User: The target is a DUF5642 domain-containing protein from Mycobacteriaceae.

Target sequence: MWVVTTAWSTACSNTMQNQHIDISGIFAVKSTFGPEYKVVTNGPTGIDPRLFAPQKLPANMTIDPAECSKYAQGQTLPSGLTGRMATVTAEGDNNRFVAVAVQTSAQVPYESISHACNHIAFTGQSVRGAIDVVDAPHILGAETLAIHRTLEATLGGLDRSGELYNYTAYLGNSVVLVVVNPVKVPNGPPAVVDVEKARRLLSDSVAAVRGHRF

Starting minibinder sequence: MEDLFDSFEALVRSGRIEELVRRLKAEGKTEEAKKLLEAYIAFGYWYFWELFTPEQRELFERRVEEAKRILRED

Backbone model:
Amino acid sequence: MWVVTTAWSTACSNTMQNQHIDISGIFAVKSTFGPEYKVVTNGPTGIDPRLFAPQKLPANMTIDPAECSKYAQGQTLPSGLTGRMATVTAEGDNNRFVAVAVQTSAQVPYESISHACNHIAFTGQSVRGAIDVVDAPHILGAETLAIHRTLEATLGGLDRSGELYNYTAYLGNSVVLVVVNPVKVPNGPPAVVDVEKARRLLSDSVAAVRGHRF
Amino acid sequence: MEDLFDSFEALVRSGRIEELVRRLKAEGKTEEAKKLLEAYIAFGYWYFWELFTPEQRELFERRVEEAKRILRED
């Protein structure tokens, strides 16, 4: 009379929450930029599969620590991923922000970077650079990763340098990415990256694609 | 001339990397051409990759492959 089968049916109802992601929702973040910014939106368009391909560093680079080389080359994603992407680009206050929402046909895998690889240096004949794992915003229901990248090189007889921050949120079949770099003044001091705005932009972009207020 | 790289996106669009590599190789400065290409590859893949449009990524890769081909020519 007392059957165990009724207990089995209730266990399945507690395991899933679907997140409705509308990548066009990212366009709402343009309202977070003041009048000093020139803001351009693009998409939705098809996804560029190259965006997820491993980075092709120059040959013969020295990577330190050597065991961290896989993180310097990026992560390989499953072949055959399809999807759509939408972009907001804002330039102002000597910064360029790019916010991207991507929705894919399959889950985008996330792999954390090991603690031993929180700082990775690379050196070639004419280049040196670094990857630093930096503090990422906490976002409910997402894995987040934040990377600071620097590069110094001699290019065309001139020394050139660059830095950028990449803030990424992984949302299963969707990814939200914020990239920020300084927009230079040739003879002035280096522009300062507004890291706090980049962090808020990631959180706001995730809220936007979820249809939430921010 | 010091503004050869005012904008990396313009450098990719113009194809000047291929011309510069070809010129340096013709002048017997192959090691300098390799260093130039090394820096170009690093800025494209390491710094600009996420900032590129799909068209710019495709064009950049074509520039890299052509520059490598020029260096391999005898």
């Amino acid at each position: 009379m007392w059957v165990v089968t009724t207990a089995w049916s209730t266990a399945c109802s507690n395991t899933m929450q679907n997140q409705h992601i509308d990548i066009s929702g990212i366009f709402a973040v343009k309202s977070t930029f003041g009048p000093e910014y020139k803001v351009v939106t693009n998409g939705p368009t098809g996804i560029d599969p190259r965006l997820f391909a491993p980075q092709k560093l120059p040959a013969n680079m020295t990577i330190d620590p050597a065991e961290c080389s896989k993180y310097a080359q990026g992560q390989t994603l499953p072949s055959g991923l399809t999807g759509r992407m939408a972009t907001v680009t804002a330039e102002g206050d000597n910064n360029r922000f790019v916010a991207v929402a991507v929705q894919t046909s399959a889950q985008v895998p996330y792999e954390s970077i090991s603690h031993a690889c929180n700082h990775i240096a690379f050196t070639g004949q004419s280049v040196r650079g670094a990857i630093d794992v930096v503090d990422a915003p906490h976002i409910l229901g997402a894995e987040t990763l934040a990377i600071h990248r620097t590069l110094e090189a001699t290019l065309g007889g001139l020394d050139r340098s660059g830095e950028l921050y990449n803030y990424t949120a992984y949302l299963g079949n969707s990814v939200v990415l914020v990239v920020v770099n300084p927009v230079k003044v040739p003879n002035g001091p280096p522009a300062v990256v507004d890291v706090e705005k980049a962090r808020r932009l990631l959180s706001d972009s995730v809220a936007a694609v979820r249809g939430h207020r921010f | 001339m010091e503004d050869l790289f005012d904008s990396f996106e313009a450098l990719v669009r113009s194809g000047r990397i291929e011309e510069l590599v070809r010129r340096l190789k013709a002048e017997g400065k192959t090691e300098e051409a390799k260093k130039l290409l090394e820096a170009y590859i690093a800025f494209g893949y390491w710094y600009f990759w996420e900032l590129f449009t799909p068209e710019q990524r495709e064009l950049f890769e074509r520039r890299v492959e052509e520059a490598k081909r020029i260096l391999r020519e005898d």

Expert: Every structure and effect discussed here is predicted, and none rests on a binding measurement.

User: What does Arg57Gly in the binder do?

Expert: It is predicted to be harmless. Arg57, on helix 4, forms a salt bridge with target Asp48 and lies against target Arg50 and Leu51, whereas glycine only grazes Arg50. Contacts also shift elsewhere, with binder Met1 reaching target Leu155, which may offset the loss. With no advantage, the substitution is not kept.

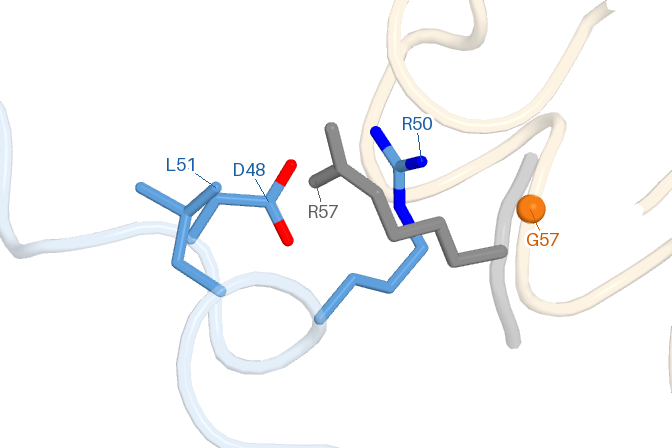
Arg57Gly near target Asp48, Arg50 and Leu51, with the old side chain in gray, the new residue in orange and the target in blue. Each close-up shows one of several predicted models, with close polar atoms joined by dashes; the discussion ignores those that don't recur across predictions.

User: What about Leu36Phe?

Expert: The modelled interaction stays about the same. Leucine and phenylalanine both rest on target Leu155 from helix 3, so the ring finds no new partner. The parent sequence keeps leucine.

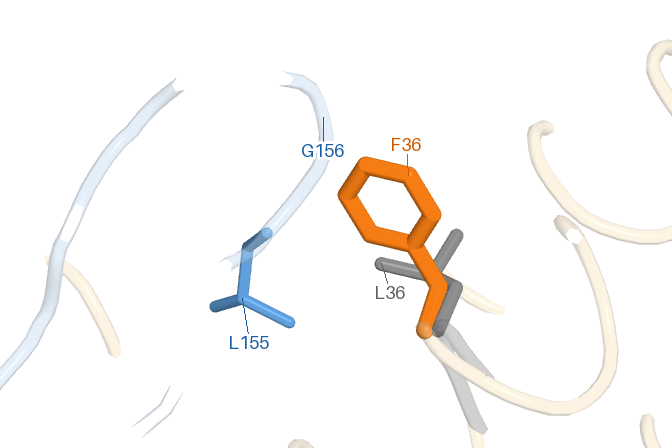
Leu36Phe beside target Leu155 and Gly156.

User: How does the Tyr40Val mutant fare?

Expert: It is predicted to bind about as well as the parent sequence. Although position 40 is on helix 3, neither residue has a lasting contact with the target, which probably explains the tolerance. Tyrosine stays.

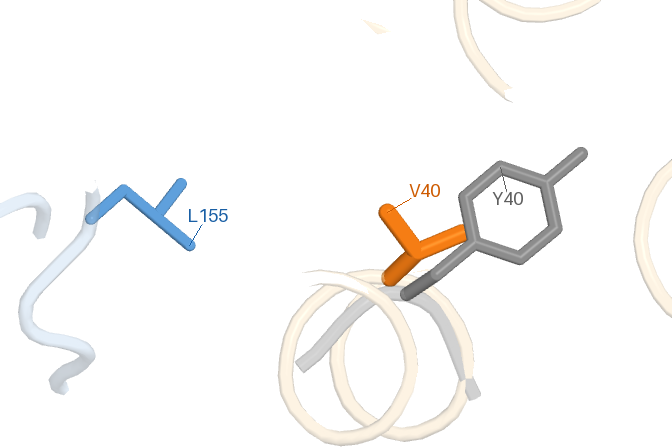
Tyr40Val with target Leu155.

User: And Asp3Gly?

Expert: This substitution is expected to help, and the mutant becomes the parent sequence. Position 3, in the N-terminal loop, has no stable contact before or after. Elsewhere, binder Met1 replaces Leu36 against target Leu155, binder Phe8 meets target Arg160, and binder Arg13 approaches the like-charged target Arg96. Glycine's flexibility may let the terminus settle differently, though the contacts give no direct explanation.

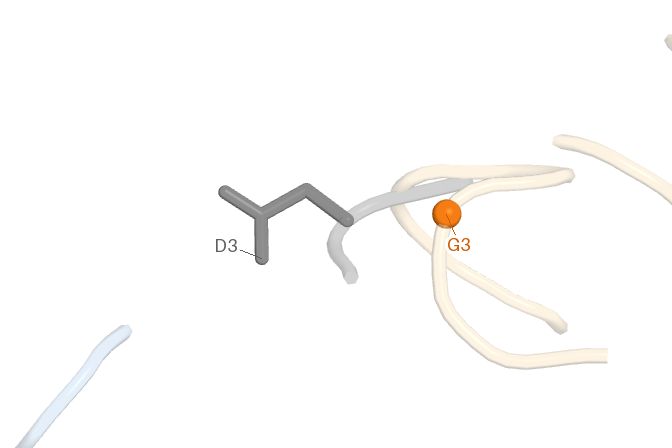
Asp3Gly, with the old binder overlaid on the new pose and no target residue near enough to show.

User: What happens with Glu50Asp?

Expert: The mutant is predicted to bind more weakly and is set aside. Glu50, on helix 3, touches target Leu51 and Val179 and forms a salt bridge with target Arg149. The shorter aspartate keeps Val179 and hydrogen-bonds to target Asn166, but loses Leu51 and the salt bridge. A plausible cost is a negative charge left beside nonpolar residues without its positive partner.

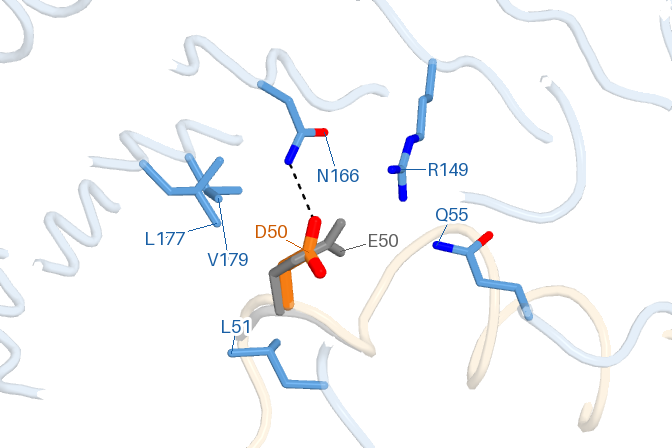
Glu50Asp among target Leu51, Arg149, Asn166 and Val179.

User: What does Tyr47Ile do?

Expert: It is expected to enhance affinity and is carried forward. On helix 3, tyrosine lies against target Gly162, Glu163, Leu164 and Asn181 and hydrogen-bonds to the Glu163 backbone. Isoleucine gives up that bond, Leu164 and Asn181, but picks up target Leu151.

Binder Trp46 and Trp49 also gain hydrogen bonds to the target backbone, at Thr150 and Leu51 respectively, and binder Arg13 moves away from target Arg96. A compact hydrophobic side chain may seat the helix better against these strands.

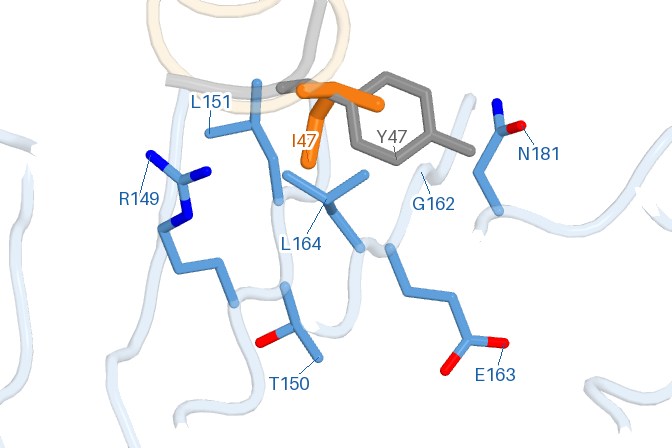
Tyr47Ile against target Leu151, Gly162, Glu163, Leu164 and Asn181.

User: How about Pro54His?

Expert: Predicted binding hardly changes. Proline on helix 4 already touches target Asp48, and histidine adds a hydrogen bond to it. That bond may merely replace one with water. Proline is retained.

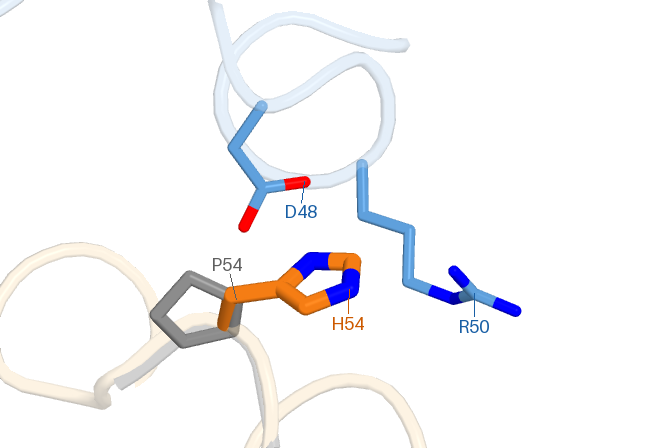
Pro54His near target Asp48 and Arg50.

User: And Tyr45Phe?

Expert: It is expected neither to help nor to hurt, so tyrosine stays. Tyr45, on helix 3, leans on target Lys56 and hydrogen-bonds through its own backbone to target Gln55. Phenylalanine touches both without that bond, suggesting that a ring alone serves here.

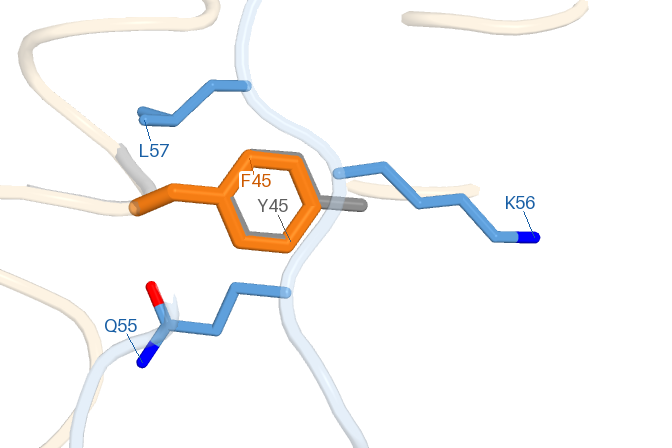
Tyr45Phe beside target Gln55, Lys56 and Leu57.

User: What is the effect of Ala39Ser?

Expert: The modelled interaction is about as strong as before. Serine keeps this helix 3 position's contact with target Leu155 and adds hydrogen bonds to target Ser126 and the Thr154 backbone. The cost of stripping water from the hydroxyl may cancel their benefit. Alanine remains.

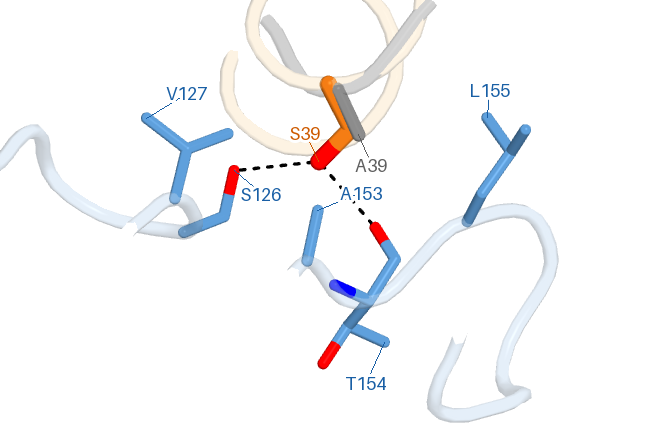
Ala39Ser with target Ser126, Thr154 and Leu155.

User: What about Tyr45His?

Expert: The prediction is neutral, and the parent sequence stands. Histidine preserves the backbone hydrogen bond to target Gln55 and sits against both Gln55 and Lys56. The position appears to accept rings of quite different polarity.

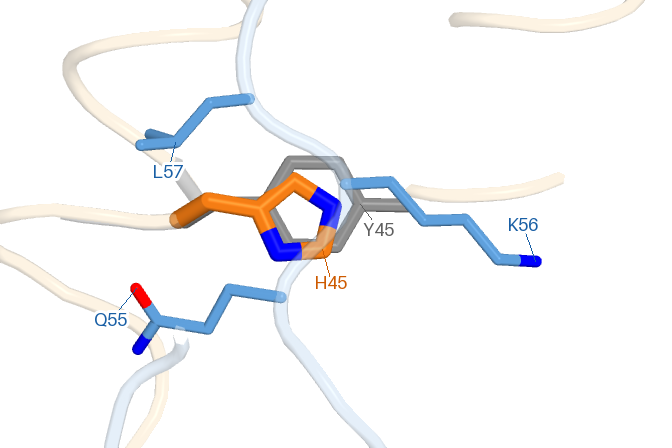
Tyr45His beside target Gln55, Lys56 and Leu57.

User: How does Trp49Gln fare?

Expert: This mutant is predicted to bind far more weakly and is dropped. Trp49, on helix 3, covers target Arg50 and Leu51 and hydrogen-bonds to their backbone. Glutamine loses all of this and only brushes target Gln55. It can donate hydrogen bonds too, but apparently cannot replace an indole that combines a broad surface with a well-placed NH.

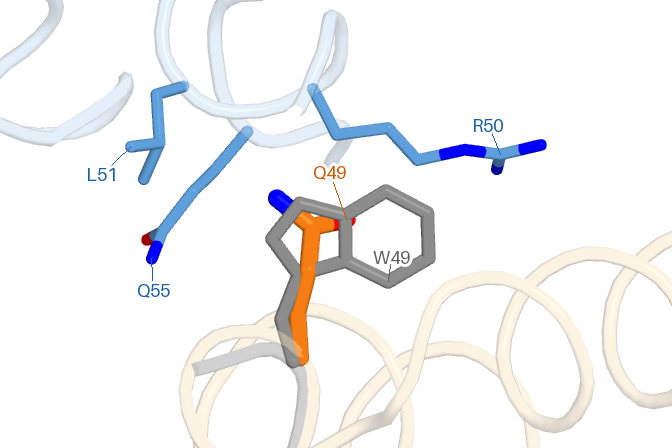
Trp49Gln near target Arg50, Leu51 and Gln55.

User: And Trp46Tyr?

Expert: It is predicted to be harmless, though it is not adopted. From helix 3, Trp46 nestles among target Leu57, Ala72, Phe122, Ile131, Arg149 and Leu151. Tyrosine loses Ala72, Leu151 and the hydrogen bond to target Thr150, but keeps the rest, and its backbone bonds to Arg149. A smaller aromatic seems to fill enough of this largely hydrophobic pocket.

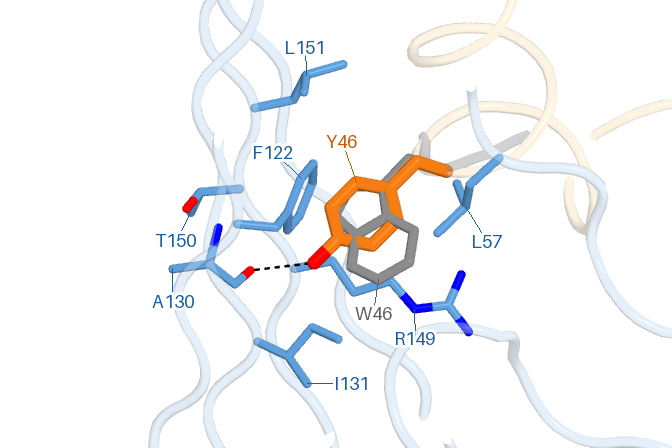
Trp46Tyr among target Leu57, Phe122, Ile131, Arg149 and Leu151.

User: What does Lys35Arg do?

Expert: Expected affinity is essentially unchanged. Both residues touch target Ser126 from helix 3 and bond to it through their backbone, which needs no particular side chain. Arginine also reaches target Gln125, to no evident benefit, so lysine stays.

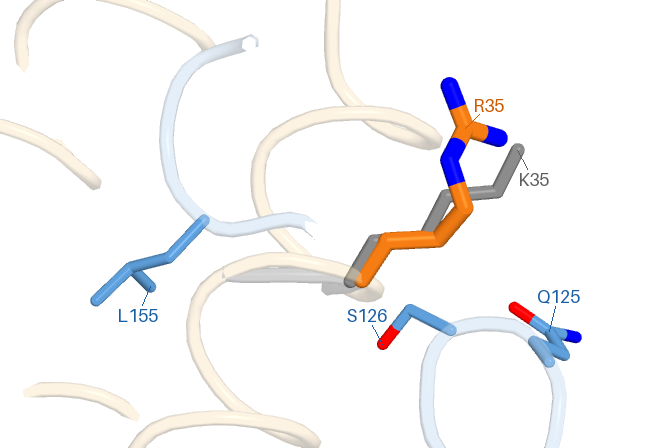
Lys35Arg near target Gln125, Ser126 and Leu155.

User: What happens with Glu50Pro?

Expert: The mutant is predicted to bind much like the parent sequence, which is kept. Proline loses target Leu51 and the Arg149 salt bridge, resting on target Leu164 and Val179, while binder Ile47 gains contact with target Arg149 and Thr150. The salt bridge thus looks dispensable. Unlike aspartate, proline leaves no unpaired charge, although the aspartate mutant comes from a parent sequence that still has Tyr47.

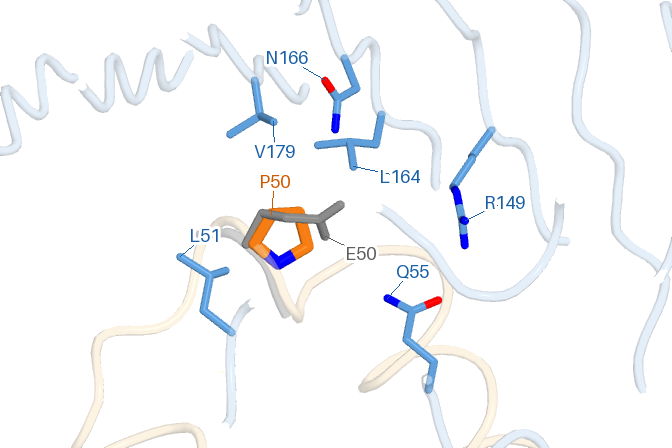
Glu50Pro with target Leu51, Arg149, Leu164 and Val179.

User: How about Glu2Lys?

Expert: The charge reversal has no appreciable predicted effect and is not kept. Glu2, in the N-terminal loop, only skims target Leu158, and lysine finds no consistent partner.

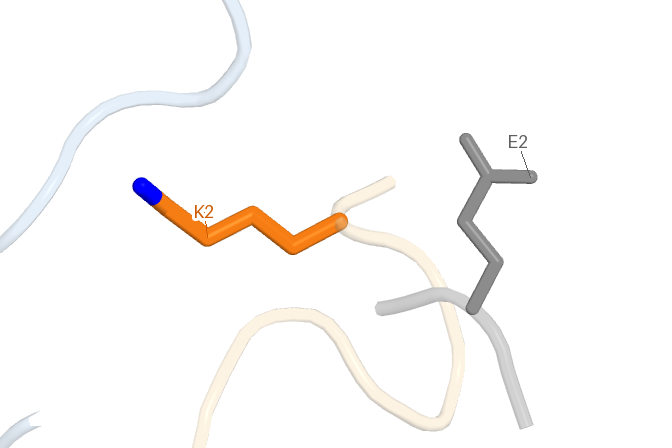
Glu2Lys, with the old binder overlaid on the new pose and no target residue within drawing range.

User: And Glu50Trp?

Expert: The modelled interaction is neither stronger nor weaker. Tryptophan trades the salt bridge for new contacts with target Gln75, Leu77, Val100 and Leu177, including a hydrogen bond to the Gln75 backbone. Meanwhile, binder Trp49 loses its hold on target Leu51, so gains and losses may balance. Glutamate stays.

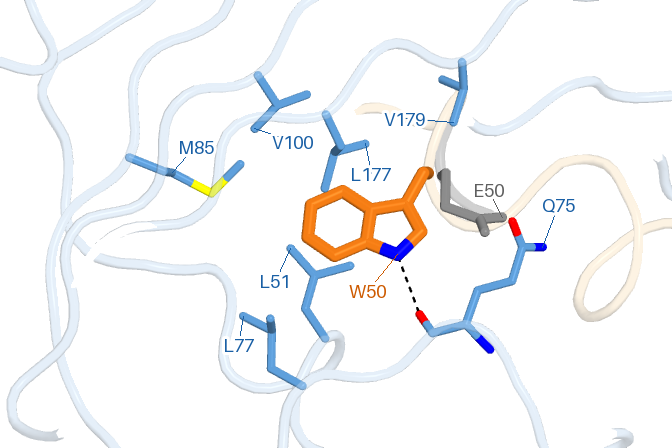
Glu50Trp among target Leu51, Gln75, Leu77, Val100, Leu177 and Val179.

User: What is the effect of Phe8Pro?

Expert: The mutant is predicted to bind more tightly and becomes the parent sequence. Phe8, on helix 1, has no persistent contact at this stage, whereas proline sits against target Arg96. Binder Met1 and Asp6 also reach target Leu155 and Lys184, respectively. Proline often suits the beginning of a helix, and here it may steer the preceding residues toward the target.

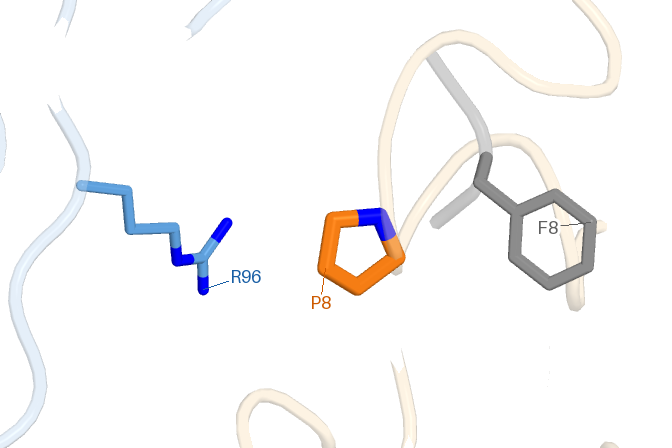
Phe8Pro near target Arg96, with the old binder overlaid on the new pose.

User: What about Glu9Asp?

Expert: It is expected to make little difference, and glutamate is retained. Glu9, on helix 1, pairs with target Arg96 in the starting design, but in the current parent sequence it has no lasting contact, and aspartate makes none either.

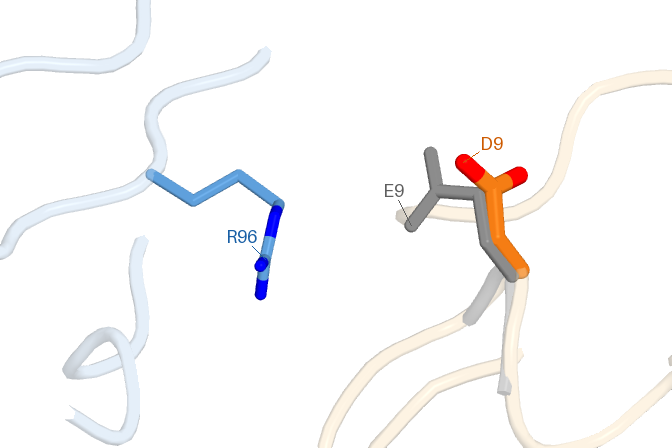
Glu9Asp with target Arg96.

User: Which design is best overall?

Expert: The Asp3Gly/Phe8Pro/Tyr47Ile mutant, which is predicted to bind far more tightly than the start and has a confidently modelled interface.

Its sequence is: MEGLFDSPEALVRSGRIEELVRRLKAEGKTEEAKKLLEAYIAFGYWIFWELFTPEQRELFERRVEEAKRILRED

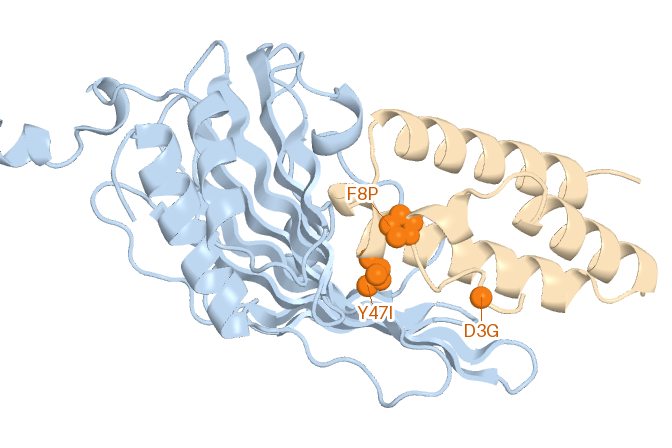
The final complex, with the target in pale blue, the binder in pale orange and Asp3Gly/Phe8Pro/Tyr47Ile as orange spheres.

User: What does this target want from a binder?

Expert: The predictions favor an interface carried by binder helix 3. They call for tryptophan at 49 against target Arg50 and Leu51, an aromatic at 46 in the pocket around target Phe122 and Ile131, and compact, hydrophobic isoleucine over tyrosine at 47, beside target Leu151. Binder position 45 accepts each ring tried. Binder Glu38 hydrogen-bonds to the target loop at Gln125 and Ser126, though no mutant tests its importance. Near the binder's N-terminus, glycine at 3 and proline at 8 are favored, perhaps for their effects on backbone shape.

The predictions argue against glutamine at binder position 49 and aspartate at 50, where glutamate, proline and tryptophan fare alike. Extra hydrogen bonds at 39 or 54 bring no predicted gain, so an added contact alone is a poor reason to keep a substitution.